Substitutions in a minibinder against an Epibacterium ulvae Ig-like domain-containing protein

Target: MKKLFLATVLVISSVAAAQSETYRCKFHDPGRYNTIPKEVLVKVAPNNAGAEVVDPILLSERQAPKAARFVDNNSKLLRVRWRVDGATFRGGAKSDMDFSMVYRKARNRASITLTIANFDNTDSGTGHCVLE

Starting binder: DDDDDDDRLRRAFERLFDRYMDQIARVMRSSSSDRLLIRVIESARALVIAYIRYVDIDGRGRRFDDDDDDDRRRLRELERRLDELERELRRRQ

In silico complex, binder last:
């Protein structure tokens, strides 16, 4: 009886540990084209069920929070991809910005890349994250 | 000196932006309600726009057509808005 109840409690405790994680990532270099956000917030749902992203570009375009188009969060990596739709550039031009971030947890190192539609340009940066 | 004043103003915007991001992170971590998060985001949207234009557009952190007195007035206004946001968020706890 007591051993059966202990096993039940352990199973329930394992299920109850499934919570969202919020990562705050900071990038030091704005990139070649000054398009890498200084900070990115990522809230990842349990079991890779989804993620929400907030960054300064999403904020200024009134698109925050943004659902990630891809998320993979495991013990070694966090990968996240998101898009800013129709972002406004200098001169009034509008184009989509596709971001991809990889956070390597053991080394506390994040990489971010940007592809801008219609410009054949990429930008990139590196940084670090903390779990909030 | 103009360079010293620009650096001081830039760092003031950066500190205010960091405080704003702190509040967004707190709401993201503790709340599943998009309504509160949207309200937080909109409460200081002008700060985000000013910061992006000041630090991100050309690598030097300054927009053409701004003068120092207008930027200082804008900074004080945005700080007041963020202070009010922080007080409101504390009341909701």
């Amino acid at each position: 009886m007591k051993k059966l109840f202990l096993a039940t409690v352990l199973v329930i405790s394992s299920v109850a540990a499934a919570q969202s994680e919020t990562y705050r990532c900071k990038f030091h270099d704005p990139g070649r084209y000054n398009t890498i956000p200084k900070e990115v917030l990522v809230k990842v749902a349990p079991n890779n069920a989804g993620a929400e992203v907030v960054d300064p570009i999403l904020l200024s375009e009134r698109q925050a929070p943004k659902a990630a188009r891809f998320v993979d969060n495991n013990s070694k990596l966090l990968r996240v991809r998101w898009r800013v739709d129709g972002a406004t550039f200098r001169g009034g031009a509008k184009s989509d910005m596709d971001f991809s971030m990889v956070y390597r947890k053991a080394r506390n190192r994040a990489s971010i890349t940007l592809t801008i539609a219609n410009f054949d340009n990429t930008d990139s940066g590196t940084g670090h994250c903390v779990l909030e | 000196d103009d360079d010293d004043d620009d650096d001081r103003l830039r760092r003031a915007f950066e500190r205010l932006f960091d405080r704003y991001m702190d509040q967004i992170a707190r709401v993201m971590r503790s709340s599943s309600s998009d309504r509160l998060l949207i309200r937080v985001i909109e409460s200081a949207r002008a700060l985000v726009i000013a910061y992006i234009r000041y630090v991100d557009i050309d690598g030097r952190g300054r927009r053409f057509d701004d003068d120092d007195d207008d930027d200082r007035r804008r900074l004080r206004e945005l700080e007041r808005r963020l202070d009010e946001l922080e007080r409101e968020l504390r009341r909701r706890q």

The site on the target combined a hydrophobic patch (Leu41, Val54, Pro56, Leu59) with a charged rim that included Arg24, Lys38, Glu39, Lys43, Arg62 and Glu132. Two binder helices lay across it. All structures were computed, and every effect reflects a predicted interface score rather than a measurement. Each mutant was built on the incumbent, the best binder so far, and compared with it.

1. I24M replaced an isoleucine in the first helix that packed against target Leu41, Val54 and Leu59. The predicted effect was strongly negative, and no reliable binding pose emerged. Methionine is also hydrophobic, so the patch may have needed isoleucine's compact, branched shape.

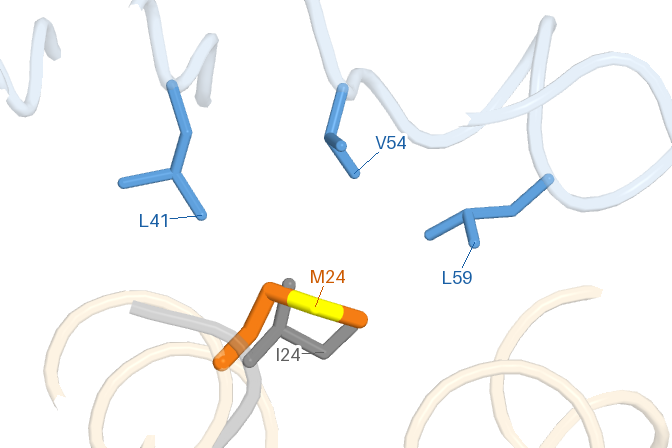
I24M beside target Leu41, Val54 and Leu59, with the old side chain gray, the new one orange and target residues blue. These views use one predicted model apiece and draw its polar contacts as dashes; the description keeps to bonds found in a majority of the models.

2. M28E+R45N+Y51M altered both helices. Met28 had rested on target Leu41, Lys43 and Val54, Arg45 had hydrogen-bonded to the target's Ser60 backbone, and Tyr51 had grazed target Lys38. The mutant was far inferior by the score and could not be placed with confidence. Putting a carboxylate against hydrophobic residues was one plausible cost.

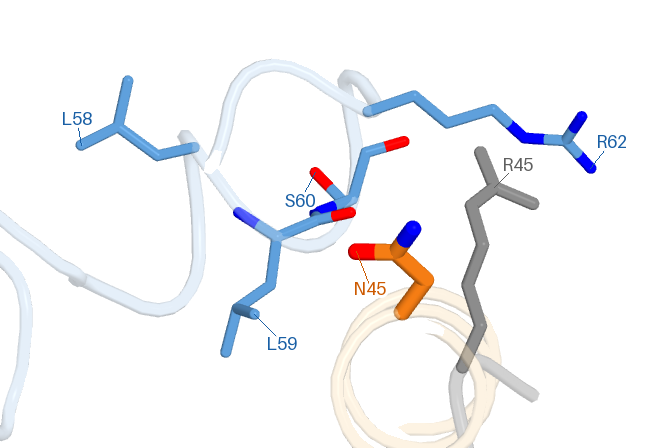
R45N overlaid on the earlier pose, near target Leu59, Ser60 and Arg62.

3. F17H+A25K+R29E changed the first helix, where Phe17 had contacted target Glu39 and Pro56, Ala25 target Leu41 and Glu132, and Arg29 had salt-bridged that same glutamate. The set was predicted to be very harmful, leaving the pose uncertain. Charge reversal beside Glu132 and crowding at position 25 could both have contributed.

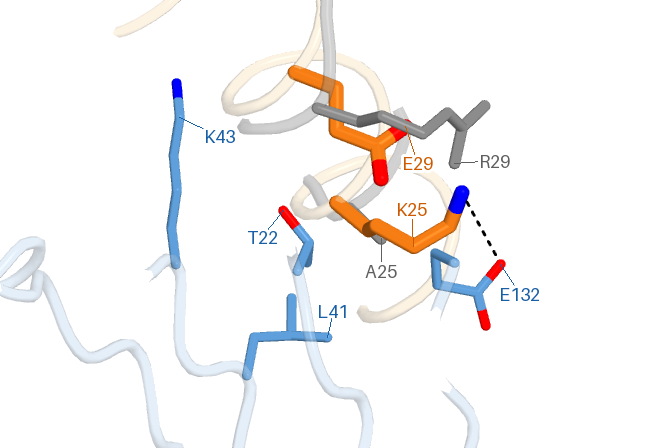
A25K and R29E with target Thr22, Leu41, Lys43 and Glu132.

4. I24W+E42V+R45L removed Ile24 from the hydrophobic patch, Glu42 from the fringe of target Arg62, and Arg45 from beside target Ser60 and Arg62. The predicted effect was negative, with no dependable pose. Tryptophan may have fitted poorly, as methionine apparently had, while leucine lacked arginine's hydrogen-bonding group.

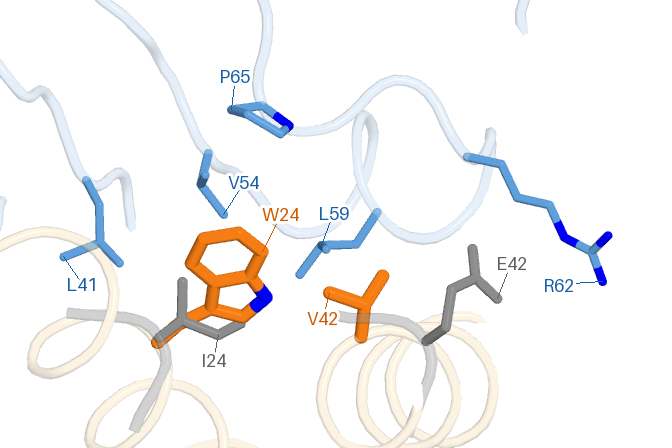
I24W and E42V with target Leu41, Val54, Leu59, Arg62 and Pro65.

5. M21F+I41L+I52F exchanged hydrophobic residues. Met21 had touched target Glu39 and Leu41, Ile41 target Leu59 and Ala64, and Ile52 target Pro56. The combination was predicted to be helpful and became the incumbent. Phe21 kept its predecessor's contacts and also reached target Pro56 and Leu59. Binder Leu41 met target Val54 and Leu59, Phe52 stayed on target Pro56, and Glu42 gained a salt bridge to target Arg62. Fuller coverage of the patch probably helped, though no substitution was tested alone.

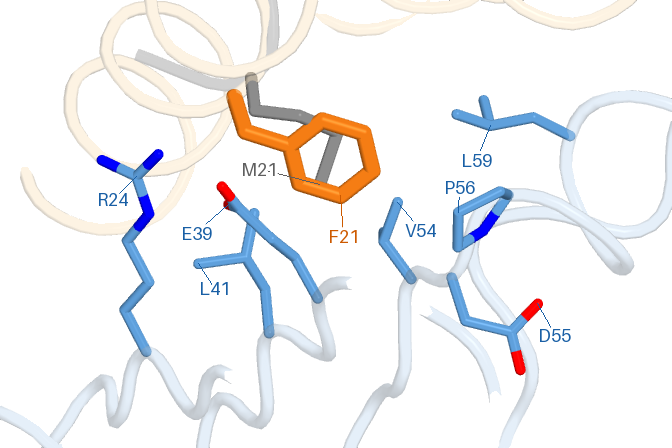
M21F among target Glu39, Leu41, Pro56 and Leu59.

6. R29L+L41A+F52Q replaced the binder residues that had met target Glu132, Val54 and Leu59, and Pro56, respectively. By the score, this mutant fell far below the incumbent. Ala41 held no steady contact and Gln52 only brushed target Ser60. Leu29 turned up against target Leu41, Lys43 and Val54, formerly Met28's partners, suggesting that the binder had slipped as the second helix lost its hydrophobic grip.

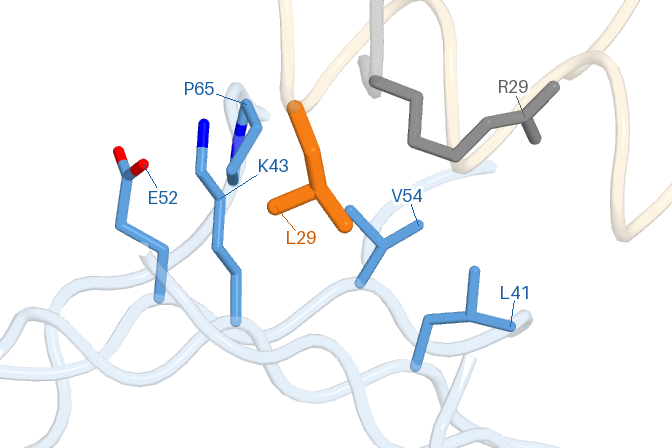
R29L with target Leu41, Lys43, Glu52, Val54 and Pro65, the old binder overlaid on the new pose.

7. F21K+S31W+I57H changed the central Phe21 and two loop residues, Ser31 and Ile57, which had only skimmed target Lys43 and Asn34, respectively. A large loss was predicted, and the placement became unreliable. The likeliest cause was a charged lysine where a ring had covered target Leu41, Pro56 and Leu59.

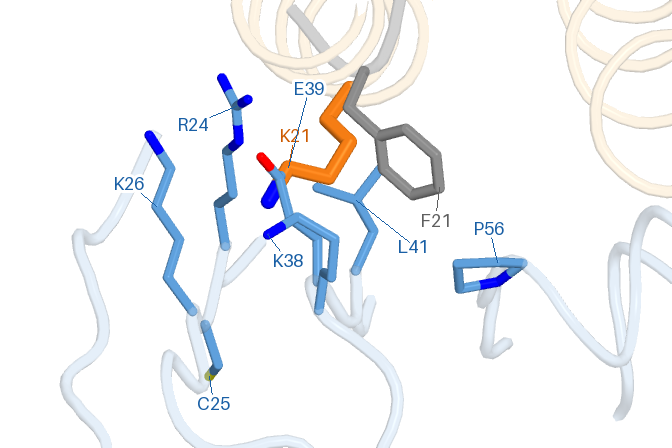
F21K overlaid on the earlier pose, near target Glu39, Leu41 and Pro56.

8. F17I+R45I+I57K took Phe17 off target Lys38, Glu39 and Pro56, and Ile57 away from the edge of target Asn34. Arg45 had hydrogen-bonded to the backbone of target Leu59 and Ser60. The predicted effect was sharply negative, without a credible pose. Isoleucine could supply neither the broad ring at 17 nor the long hydrogen-bond donor at 45, and either loss may have mattered.

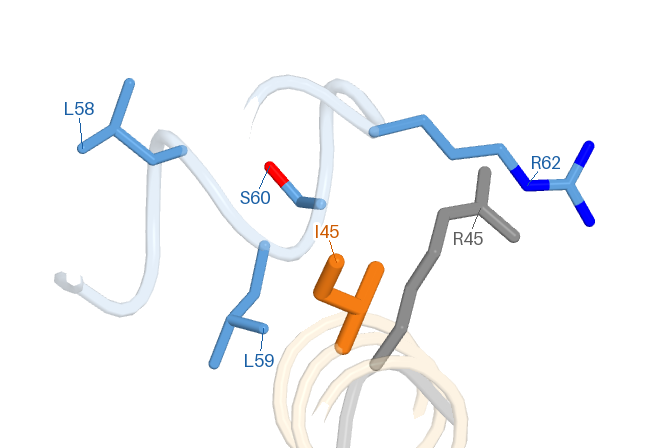
R45I overlaid on the earlier pose, beside target Leu59, Ser60 and Arg62.

9. M28Y+R29K+R45Y altered Met28 on target Leu41, Lys43 and Val54, Arg29 at target Glu132, and Arg45 along target Leu59 and Ser60. The mutant proved much inferior by the score, and its pose was unresolved. Lysine preserved the charge at 29, so the bulky tyrosines, both replacing flexible chains, were the likelier culprits.

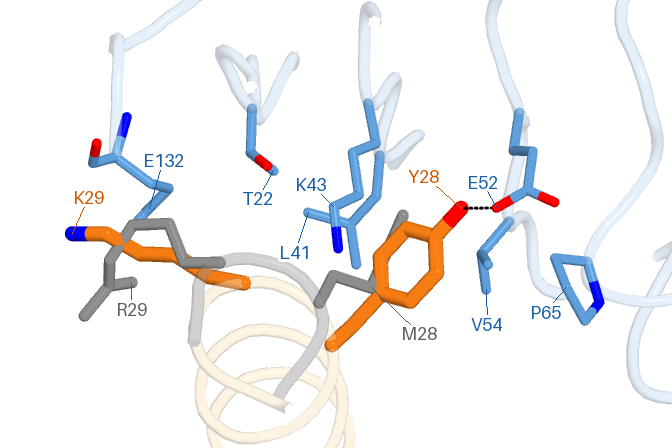
M28Y and R29K with target Leu41, Lys43, Val54 and Glu132.

10. E14D+L37F+V40M worked at the margins. Glu14 had lain against target Lys38, Leu37 had barely reached target Pro65, and Val40 had no stable partner. Superior by the score, this mutant became the incumbent. Phe37 packed against target Pro65, while Asp14 only grazed target Lys38 and Met40 made no lasting contact. Aromatic rings pack well on proline, which may explain the gain, but Phe37 was not isolated.

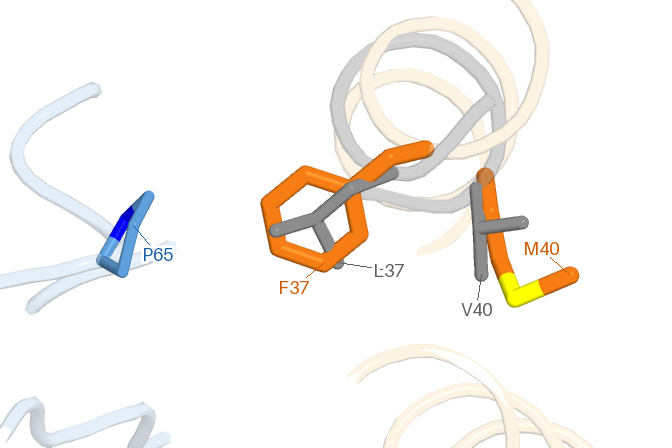
L37F and V40M with target Pro65.

11. A25K lengthened the small residue that sat against target Leu41 and Glu132. It was predicted to be severely harmful, and no trustworthy pose remained. Although lysine might have paired with the glutamate, the helix probably lay too close to admit it. This substitution could also have accounted for the result of mutant 3.

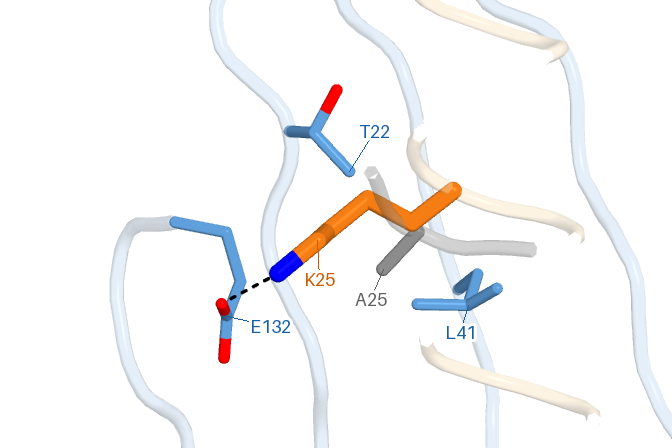
A25K beside target Thr22, Leu41 and Glu132.

12. M28H replaced the methionine that packed on target Leu41, Lys43, Glu52 and Val54 and shared a backbone hydrogen bond with that lysine. The predicted effect was large and negative. His28 lost those partners and hydrogen-bonded to target Thr22 instead. As with glutamate and tyrosine earlier, a more polar side chain seemed a poor match for methionine's niche.

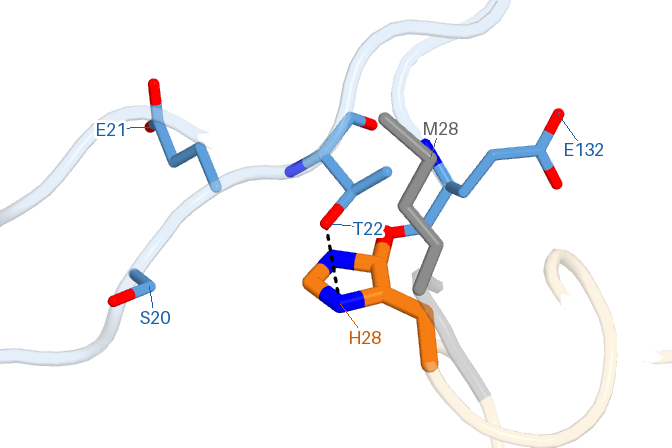
M28H with target Ser20, Glu21, Thr22 and Glu132, the old binder overlaid on the new pose.

13. A44P+D56R+R62V changed Ala44, which touched target Leu59, and two binder loop residues. Asp56 had skirted target Asn34 and Arg90, and binder Arg62 had no steady partner. The mutant was far inferior by the score, with its placement in doubt. Proline probably distorted the second helix, and Arg56 may have been repelled by target Arg90.

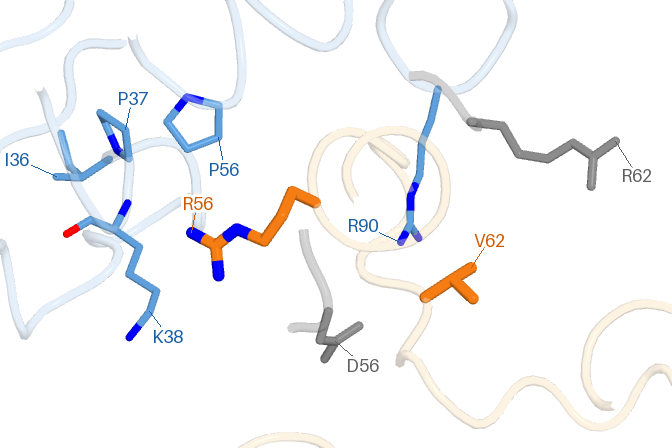
D56R and R62V overlaid on the earlier pose, with target Lys38, Pro56 and Arg90.

14. F37Y+A44F+D56S modified Phe37 on target Pro65, Ala44 on target Leu59, and Asp56 near target Asn34 and Arg90. Together they were predicted to do substantial harm, yielding no convincing pose. Phenylalanine may have been too large for a space that alanine filled, though the other substitutions were not cleared.

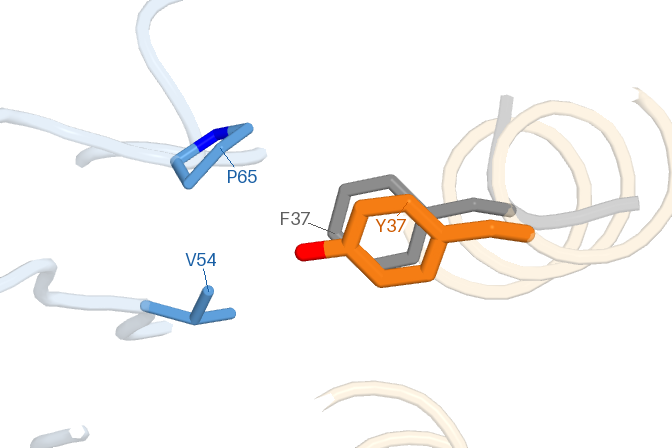
F37Y beside target Val54 and Pro65.

15. F21V+L41K+F52Y revisited the positions of mutant 5. Phe21 had spanned the patch, binder Leu41 had touched target Leu59, and Phe52 had rested on target Pro56. The predicted effect was heavily negative, and the pose could not be pinned down. Valine probably left a gap, while lysine brought charge to a hydrophobic surface.

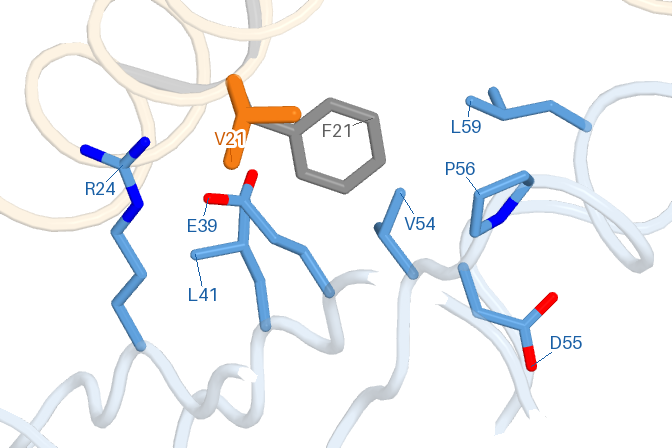
F21V among target Glu39, Leu41, Pro56 and Leu59.

16. D22R reversed the charge of an aspartate that salt-bridged target Arg24 but sat near the similarly charged target Glu132. It was predicted to be helpful and was carried forward. Arg22 packed against target Arg24 despite their shared charge, and Arg45 regained a hydrogen bond to the target's Leu59 backbone that had lapsed in mutant 10. Arginine stacking and relief of repulsion from Glu132 may have outweighed the lost salt bridge, but the contacts did not settle this.

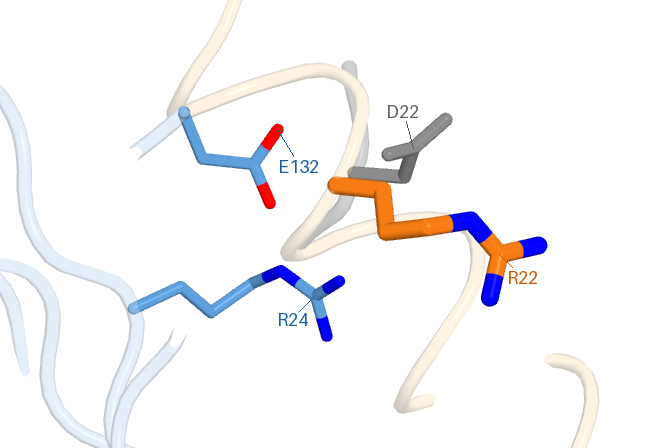
D22R with target Arg24 and Glu132.

Mutant 16 was the best design, far superior to the start by the score and with a confidently predicted interface. It carried E14D+M21F+D22R+L37F+V40M+I41L+I52F.

Final binder: DDDDDDDRLRRAFDRLFDRYFRQIARVMRSSSSDRLFIRMLESARALVIAYFRYVDIDGRGRRFDDDDDDDRRRLRELERRLDELERELRRRQ

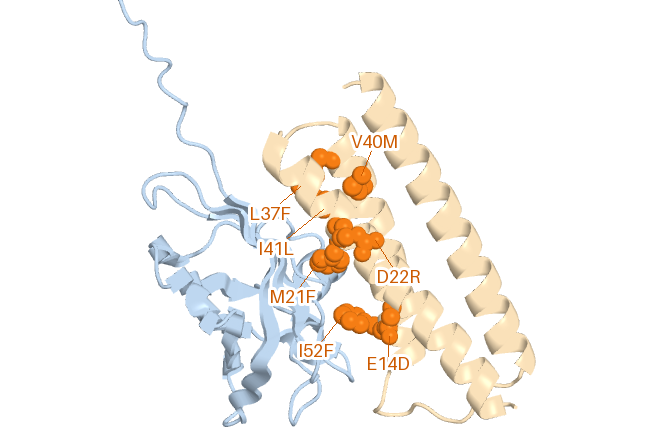
The final complex, with the target pale blue, the binder pale orange and side chains differing from the start as orange spheres.

The predictions favored close hydrophobic coverage of target Leu41, Val54, Pro56 and Leu59. On the binder, single substitutions supported keeping branched Ile24, small Ala25 and flexible, nonpolar Met28, and adding Arg22 at the rim. Evidence from combined substitutions pointed to phenylalanines at 17, 21 and 52 around target Pro56, Phe37 on target Pro65, and binder Leu41 and Ala44 against target Leu59. It also favored Arg45 for hydrogen bonding to the target backbone, since every mutant lacking it fared worse. The predictions argued against charged or polar residues over the patch, bulk at the alanine positions, smaller side chains at the central contacts, and proline within the second helix.